The starting design is a 68-residue minibinder directed against a bacterial DUF86 domain-containing protein.

Target sequence: MKIDPIRITGYLTEIRRNSTALQELIEKNELYPDSIPLKAAKYILIELAEAISNTIQHILAKQKGIPVSGYIDTIVKAHDHALISEDLFQKLKPFFDFRNSLIHRYWIIDDQKLIENIKKGKKDFDQFIDEIESYTNPK

Starting binder: QEDFSPAFLRYLASLDPEDRREQIRLYVEHPEQRAPEGADEPTPEQLLAPQRAAPPDSWLGGVLRLRQ

Predicted structure:
Amino acid sequence: MKIDPIRITGYLTEIRRNSTALQELIEKNELYPDSIPLKAAKYILIELAEAISNTIQHILAKQKGIPVSGYIDTIVKAHDHALISEDLFQKLKPFFDFRNSLIHRYWIIDDQKLIENIKKGKKDFDQFIDEIESYTNPK
Amino acid sequence: QEDFSPAFLRYLASLDPEDRREQIRLYVEHPEQRAPEGADEPTPEQLLAPQRAAPPDSWLGGVLRLRQ
């Protein structure tokens, strides 16, 4: 089975677009508690989790023949099968745990701490793009 | 027809049709690689525990309000 490079490129393009959108919100200083831009950022984070998960599951299925049973299972197996580095896994596993909170328990989220975490963590999505591009296009 | 977990069904809904079909095939063919039920949904205890163990600069660092 072979990966579909058009689909991988599409997922990585979506991740890059959404990472850029977060950076613009940060640079324009638009993120503050209970703000409309922060609500948009929360949705962008959900889209990022979806695209990251879809990228990983496609590679696992097509190249490794490995099923995934959900979002957390997908990121765990990405690490187990060396699709992402240990460093990136230590960042993205908590991100996927946080994604569950956005979906199921949004009222327990501290907006100010989230804004701080967005600023520190935006680079993690760029790192994912780099690691997947290196995996699919080895030199 | 296989008895699919709720987490897997939700995950399948997020996939393109070709990938969905392939994941269903692999899920059926490799039952030993299926995640346990509930593994993809954090419990209230897991939400609290990761925050306590998480480094300050992780995505979970301080972000969940801990209430009684």

The binder lies across the target as short helices joined by long loops. Its acidic D16, E18 and D19 gather around target R7, while its Y11, Q23, L26, H30 and Q33 line the target loop spanning G65 to G70. Binder D40 meets the start of the target helix that follows. Near the binder's C-terminus, W59 sits among target L45, P94, F95, I118 and F125, and the chain continues past target F98 to I108 and D110.

All structures and effects on binding described here are computed predictions, and none comes from an experiment. Each round makes one substitution in the incumbent, the best design so far, and ranks the variant against it.

Round 1 tests D40→M. The binder's aspartate rests against target G70, Y71 and I72 and hydrogen-bonds to the backbone from Y71 to D73. The variant ranks about the same, and the starting design remains the incumbent. Methionine finds no lasting partner, while elsewhere binder S14 gains a hydrogen bond to target Y71 and binder Y11 loses one to target S53. The aspartate's bonds may be worth little on balance, or the rearrangement may offset their loss.

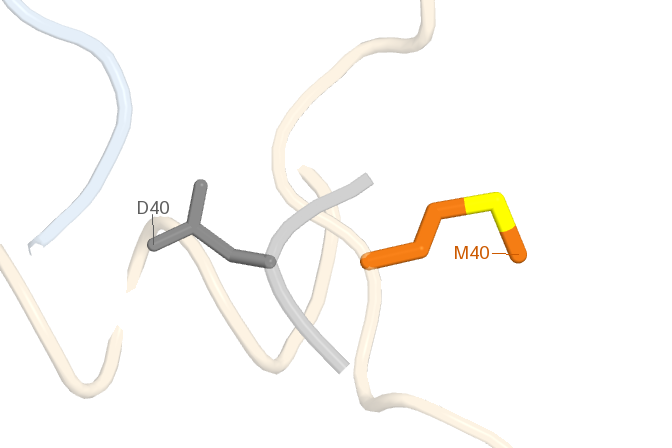
D40→M, with the old binder laid onto the new pose, the old side chain gray and the new one orange; target residues, blue in close-ups, are too distant to be drawn here. The close-ups each come from a single predicted structure, whose polar contacts are dashed; the discussion ignores those that don't recur across predictions.

Round 2 makes F8→Y in the binder's first helix, where phenylalanine touches target S69. This design ranks higher and becomes the incumbent. Tyrosine keeps the same neighbor, and its hydroxyl has no evident partner on the target. Binder S14 gains a hydrogen bond to target Y71 as binder Y11 loses its contacts with target S53 and Q57, but those shifts also occur in round 1 without benefit. The contacts therefore leave the gain unexplained.

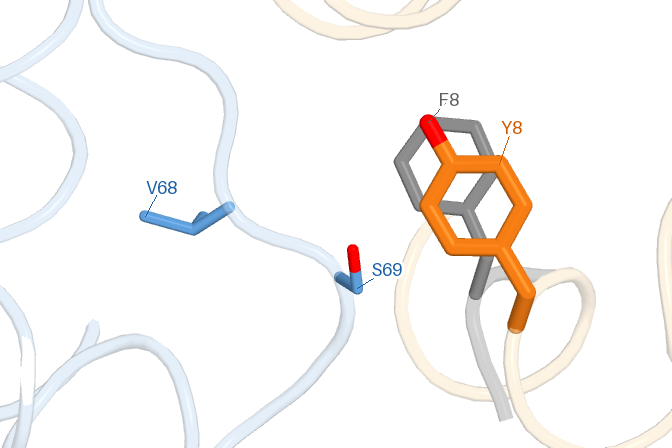
F8→Y beside target V68 and S69.

In round 3, E18→D shortens a side chain in the binder's second helix that forms salt bridges with target R7 and K62. The ranking is essentially unchanged, so E18 stays. Aspartate still pairs with R7 but no longer reaches K62, which suggests that the bridge to the lysine contributes little.

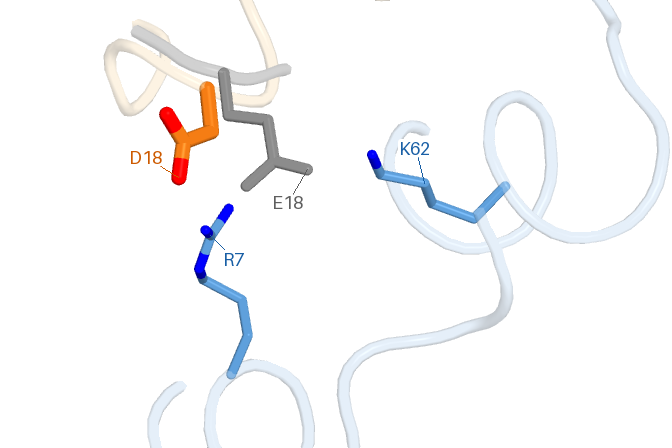
E18→D with target R7 and K62.

Round 4 tries R65→L in the binder's tail. The arginine lies against target D110, and its backbone hydrogen-bonds to that of target I108. The variant ranks level with the incumbent and is not adopted. Leucine gives up both contacts and leans on target K113, while binder V63 picks up target N117. The exchange appears roughly even, so a positive charge seems unnecessary here.

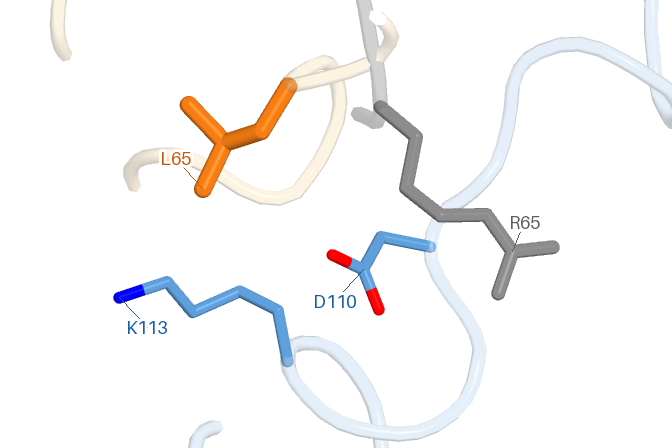
R65→L with target D110 and K113, the old binder laid onto the new pose.

Round 5 introduces V63→I, also in the tail, where valine contacts target F98 and L114 and shares a backbone hydrogen bond with target D110. There is no appreciable change in rank, and valine is retained. Isoleucine preserves these interactions and also reaches target I109 and K113, although binder S58 loses its backbone bond to target N117. The patch seems to accept either branched hydrophobic residue without rewarding the extra carbon.

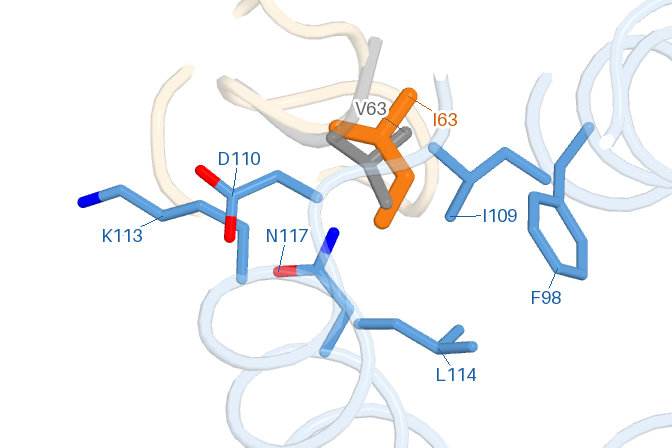
V63→I among target F98, I109, D110, K113, L114 and N117.

The substitution in round 6 is Q33→V. This loop glutamine lies against target P67 and hydrogen-bonds through its backbone to target K77. The variant ranks lower. Valine still touches the proline, but the K77 bond is gone, as are the hydrogen bonds from binder Y11 to target T74 and from binder D19 to target Q57. A β-branched residue restricts the backbone and may reshape this loop, at a cost that new contacts elsewhere do not repay.

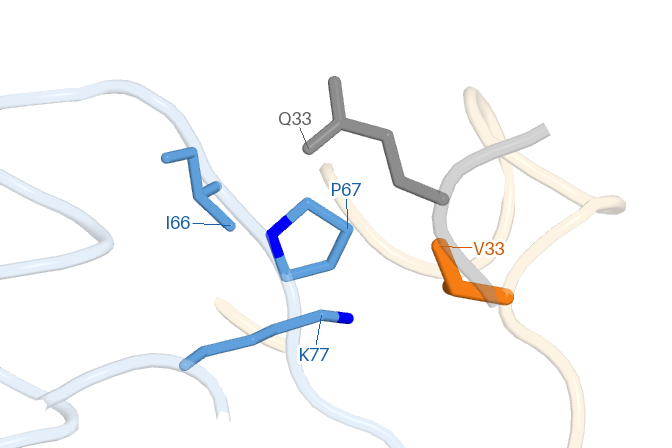
Q33→V near target I66, P67 and K77.

Round 7 examines H30→W, at another binder loop position that rests on target P67. The result ranks far lower, and the binder can no longer be placed reliably on the target. No new contacts can be assigned. One possibility is that the bulky indole does not fit where the binder wraps around the proline.

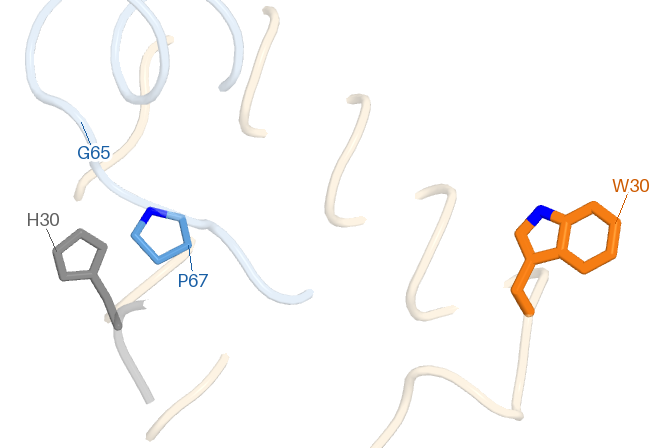
H30→W with target G65 and P67, the variant laid onto the earlier design's pose.

Round 8 makes L15→F just after the binder's first helix, where leucine contacts target Q57. The variant ranks higher and takes over as incumbent, carrying both Y8 and F15. Phenylalanine remains against Q57. Binder Y11 regains its hydrogen bond to target S53, and both it and binder Y27 now touch target S69, though binder S14 and S58 each lose a hydrogen bond. A flat, nonpolar ring plausibly covers the glutamine better and settles the neighboring helices.

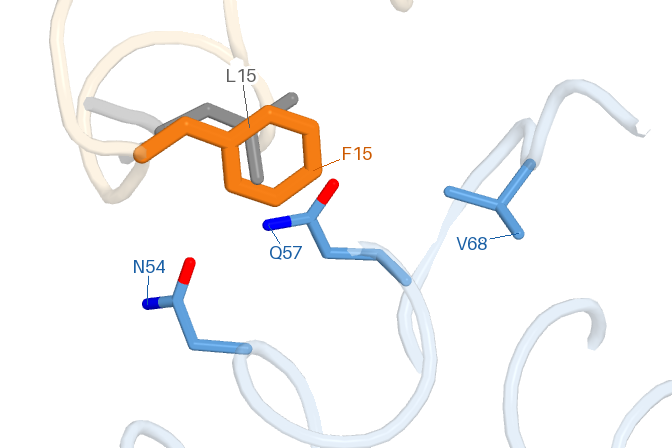
L15→F with target N54, Q57 and V68.

In round 9, L26→Y replaces a second-helix leucine nestled against target A61, G65 and P67. This ranks lower than the incumbent. Tyrosine retains only the proline contact, while binder Q23 loses its hydrogen bonds to target Q57 and binder D19 no longer lies against target H58. The longer, more rigid side chain probably fits this spot poorly and displaces the helix from its polar partners.

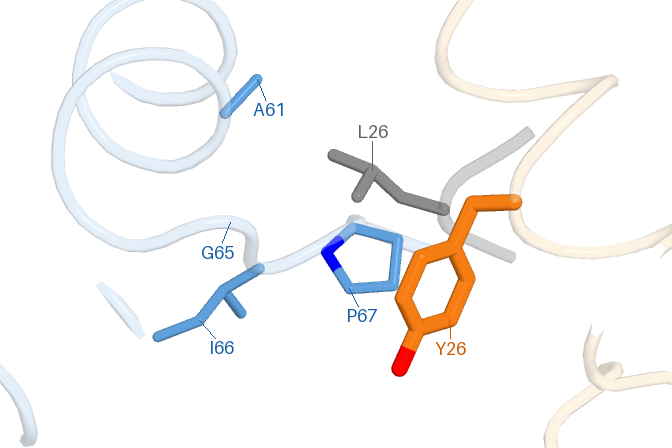
L26→Y against target A61, G65, I66 and P67.

Round 10 tests F15→Y, adding a hydroxyl to the binder ring that covers target Q57. The design ranks lower, and phenylalanine stays. Tyrosine touches target N54 as well as Q57, but contact is lost between binder D19 and target H58 and between binder Y27 and target S69. The hydroxyl makes no hydrogen bond to the target, so the likely cost is a polar group partly withdrawn from water without compensation.

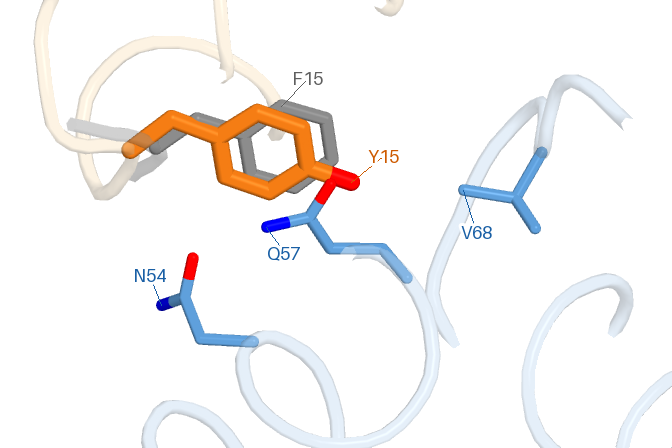
F15→Y with target N54, Q57 and V68.

Round 11 introduces R67→P at the binder's penultimate residue, an arginine with no persistent target contact. The variant ranks higher, and the proline is carried forward. It only grazes target W107. The clearer changes are distant in sequence: binder A39 now touches target I72 and bonds through its backbone to target N100, and the backbone of binder D40 bonds to target H104. Proline may help by limiting the tail's flexibility, although the contacts do not show how this would affect the central loop.

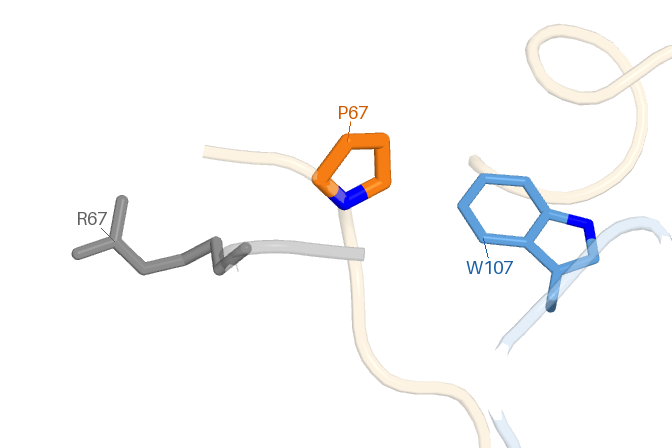
Binder R67→P beside target W107.

Round 12 tries F15→H, exchanging the phenyl ring on target Q57 for an imidazole. It ranks far lower, with no dependable arrangement of the complex from which to read contacts. Histidine is smaller and much more polar than phenylalanine. Together with the leucine and tyrosine results, this suggests that aromaticity alone is insufficient and that the position favors a large, wholly nonpolar side chain.

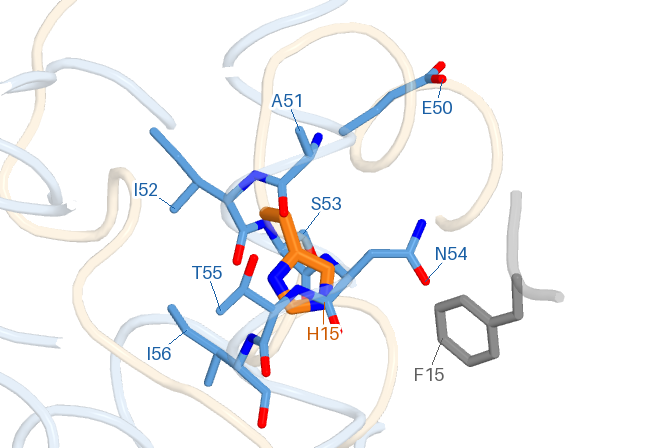
F15→H with target E50 through I56, the variant laid onto the earlier design's pose.

In round 13 the substitution is L64→M, at a tail leucine that contacts target S101 and W107 in the incumbent. The methionine variant ranks lower. Its side chain moves to target I108, and the contacts that binder A39 and D40 acquired in round 11 disappear, while binder E22 gains target M1. Branched leucine may hold the tail in position better than the more flexible methionine.

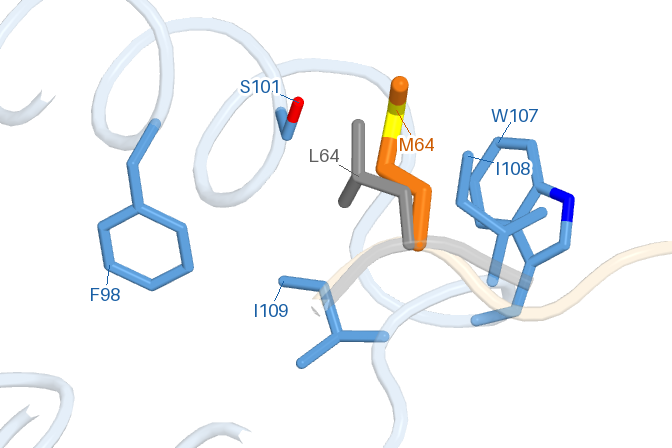
L64→M among target F98, S101, W107, I108 and I109.

Round 14 makes P56→E in the loop leading to binder W59, where the proline just brushes target K113. The change ranks lower. Glutamate forms no stable contact, even with that lysine, and the same A39 and D40 contacts are lost, though binder D40 now touches target I72. Since the proline offers the target so little surface, its value probably lies in shaping the loop.

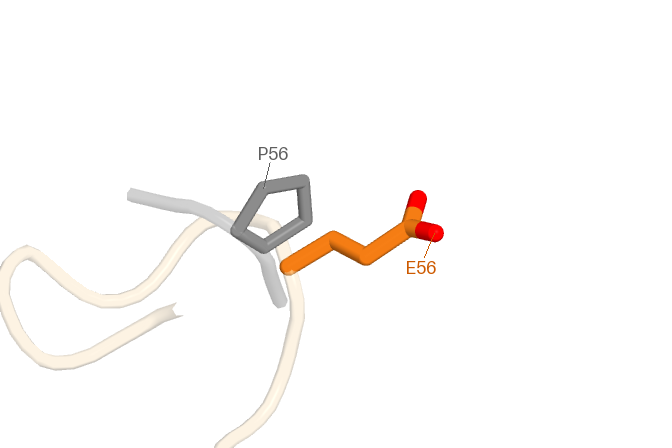
P56→E, with no target residue near enough to be drawn.

Round 15 reverses a charge with R34→E, at a binder loop arginine in only glancing contact with target S69. The variant ranks far lower. Glutamate has no steady partner, binder H30 and Q33 both leave target P67, and binder Q23 loses its bond to the backbone of target Q57. New contacts arise, including binder P36 with target S69, which points to a shifted loop. The arginine may support the binder's own conformation, or an added negative charge may be unwelcome near target D73.

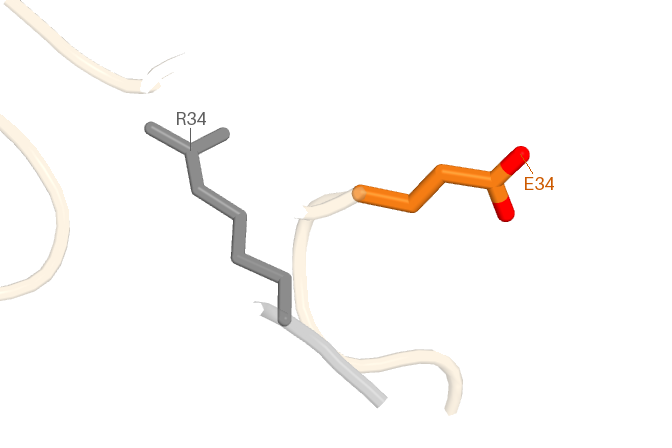
R34→E, with the old binder laid onto the new pose and no target residue close enough to be drawn.

Round 16 examines D19→N in the binder's second helix. The aspartate forms a salt bridge with target R7 and hydrogen bonds with target Q57 and H58. With asparagine, the design ranks far lower. The amide bonds to target H58 and target Y11 but loses R7 and Q57, and binder Q23 also loses a bond to Q57. Because the two side chains are nearly the same size, the charged carboxylate appears to be what organizes this network.

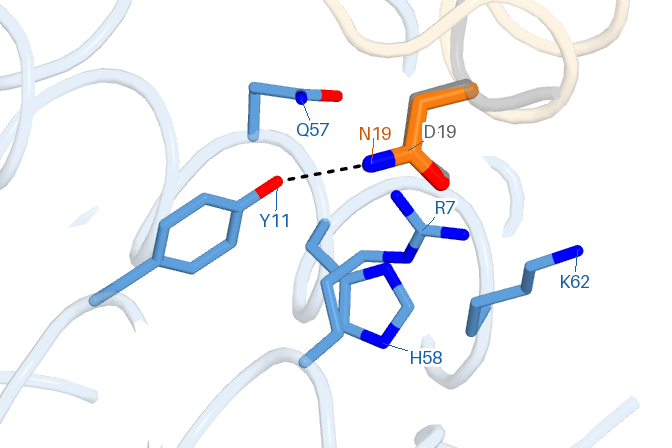
D19→N with target R7, Y11, Q57, H58 and K62.

Round 17 tests D19→W, replacing the same aspartate between target R7, Q57 and H58. This too ranks far lower, and the binder's placement becomes too uncertain to interpret. Tryptophan removes the charge, as asparagine does, and presumably also crowds a closely fitted polar site.

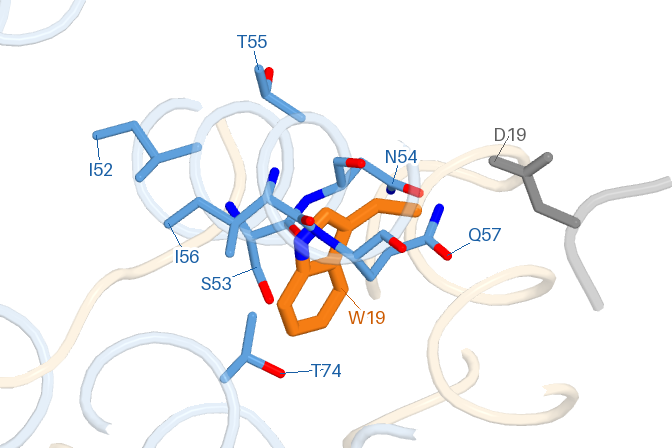
D19→W with target I52 through Q57 and T74, the variant laid onto the earlier design's pose.

Round 18 makes D40→E. In the incumbent, this aspartate contacts target G70 and Y71, hydrogen-bonds to the backbone of target Y71 and I72, and bonds through its own backbone to target H104. The variant ranks higher and is adopted. Glutamate lies along target S69, G70 and I72 and bonds to the backbone of Y71, I72 and D73. Its own backbone now bonds to target N100, while binder A39 loses its contacts. Exposed backbone amides at the start of a helix suit a carboxylate. Aspartate makes similar bonds in the starting design yet does no better than methionine, so glutamate's extra length may allow it to cap the helix with less strain.

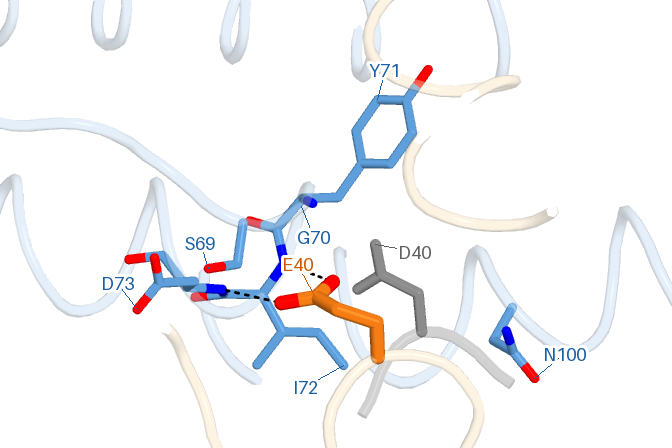
D40→E with target S69, G70, Y71, I72, D73 and N100.

The best design overall combines F8→Y, L15→F, R67→P and D40→E. It ranks far higher than the starting design, and its interface is predicted with confidence.

Final binder: QEDFSPAYLRYLASFDPEDRREQIRLYVEHPEQRAPEGAEEPTPEQLLAPQRAAPPDSWLGGVLRLPQ

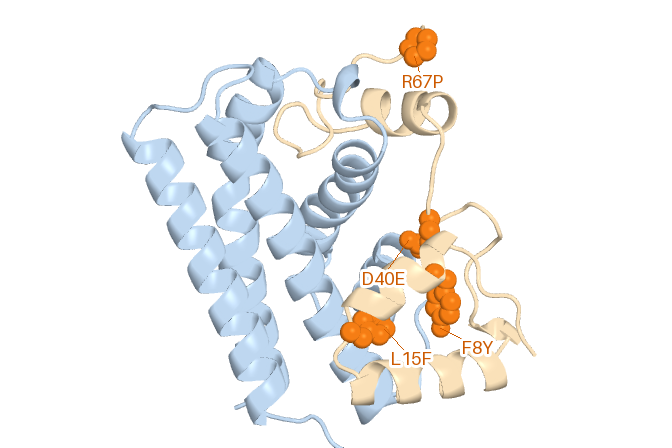
The final complex, with the target pale blue, the binder pale orange and the side chains that differ from the start shown as orange spheres.

For this target, the predictions favor an acidic group of binder residues facing target R7, above all an aspartate at position 19 that also engages target Q57 and H58. Binder position 18 accepts either acid. They favor phenylalanine at 15 over target Q57, leucine at 26 against target A61, G65 and P67, and glutamate at 40 capping the target helix that begins at Y71. Tyrosine is preferred to phenylalanine at 8, for reasons the contacts do not reveal. Binder Y11, Q23 and W59 make extensive modelled contacts, though no substitution tests their importance. Along the tail, the predictions support valine or isoleucine at 63 and leucine at 64 near target F98, with prolines at 56 and 67.

The binder changes to avoid, by the same predictions, are removing the charge at 19, placing a polar ring at 15, putting larger aromatics at 26 or 30, and introducing valine at 33 or methionine at 64. Glutamate is also disfavored in place of binder R34 or P56, residues that hardly meet the target but may hold the loops in the shape it accepts.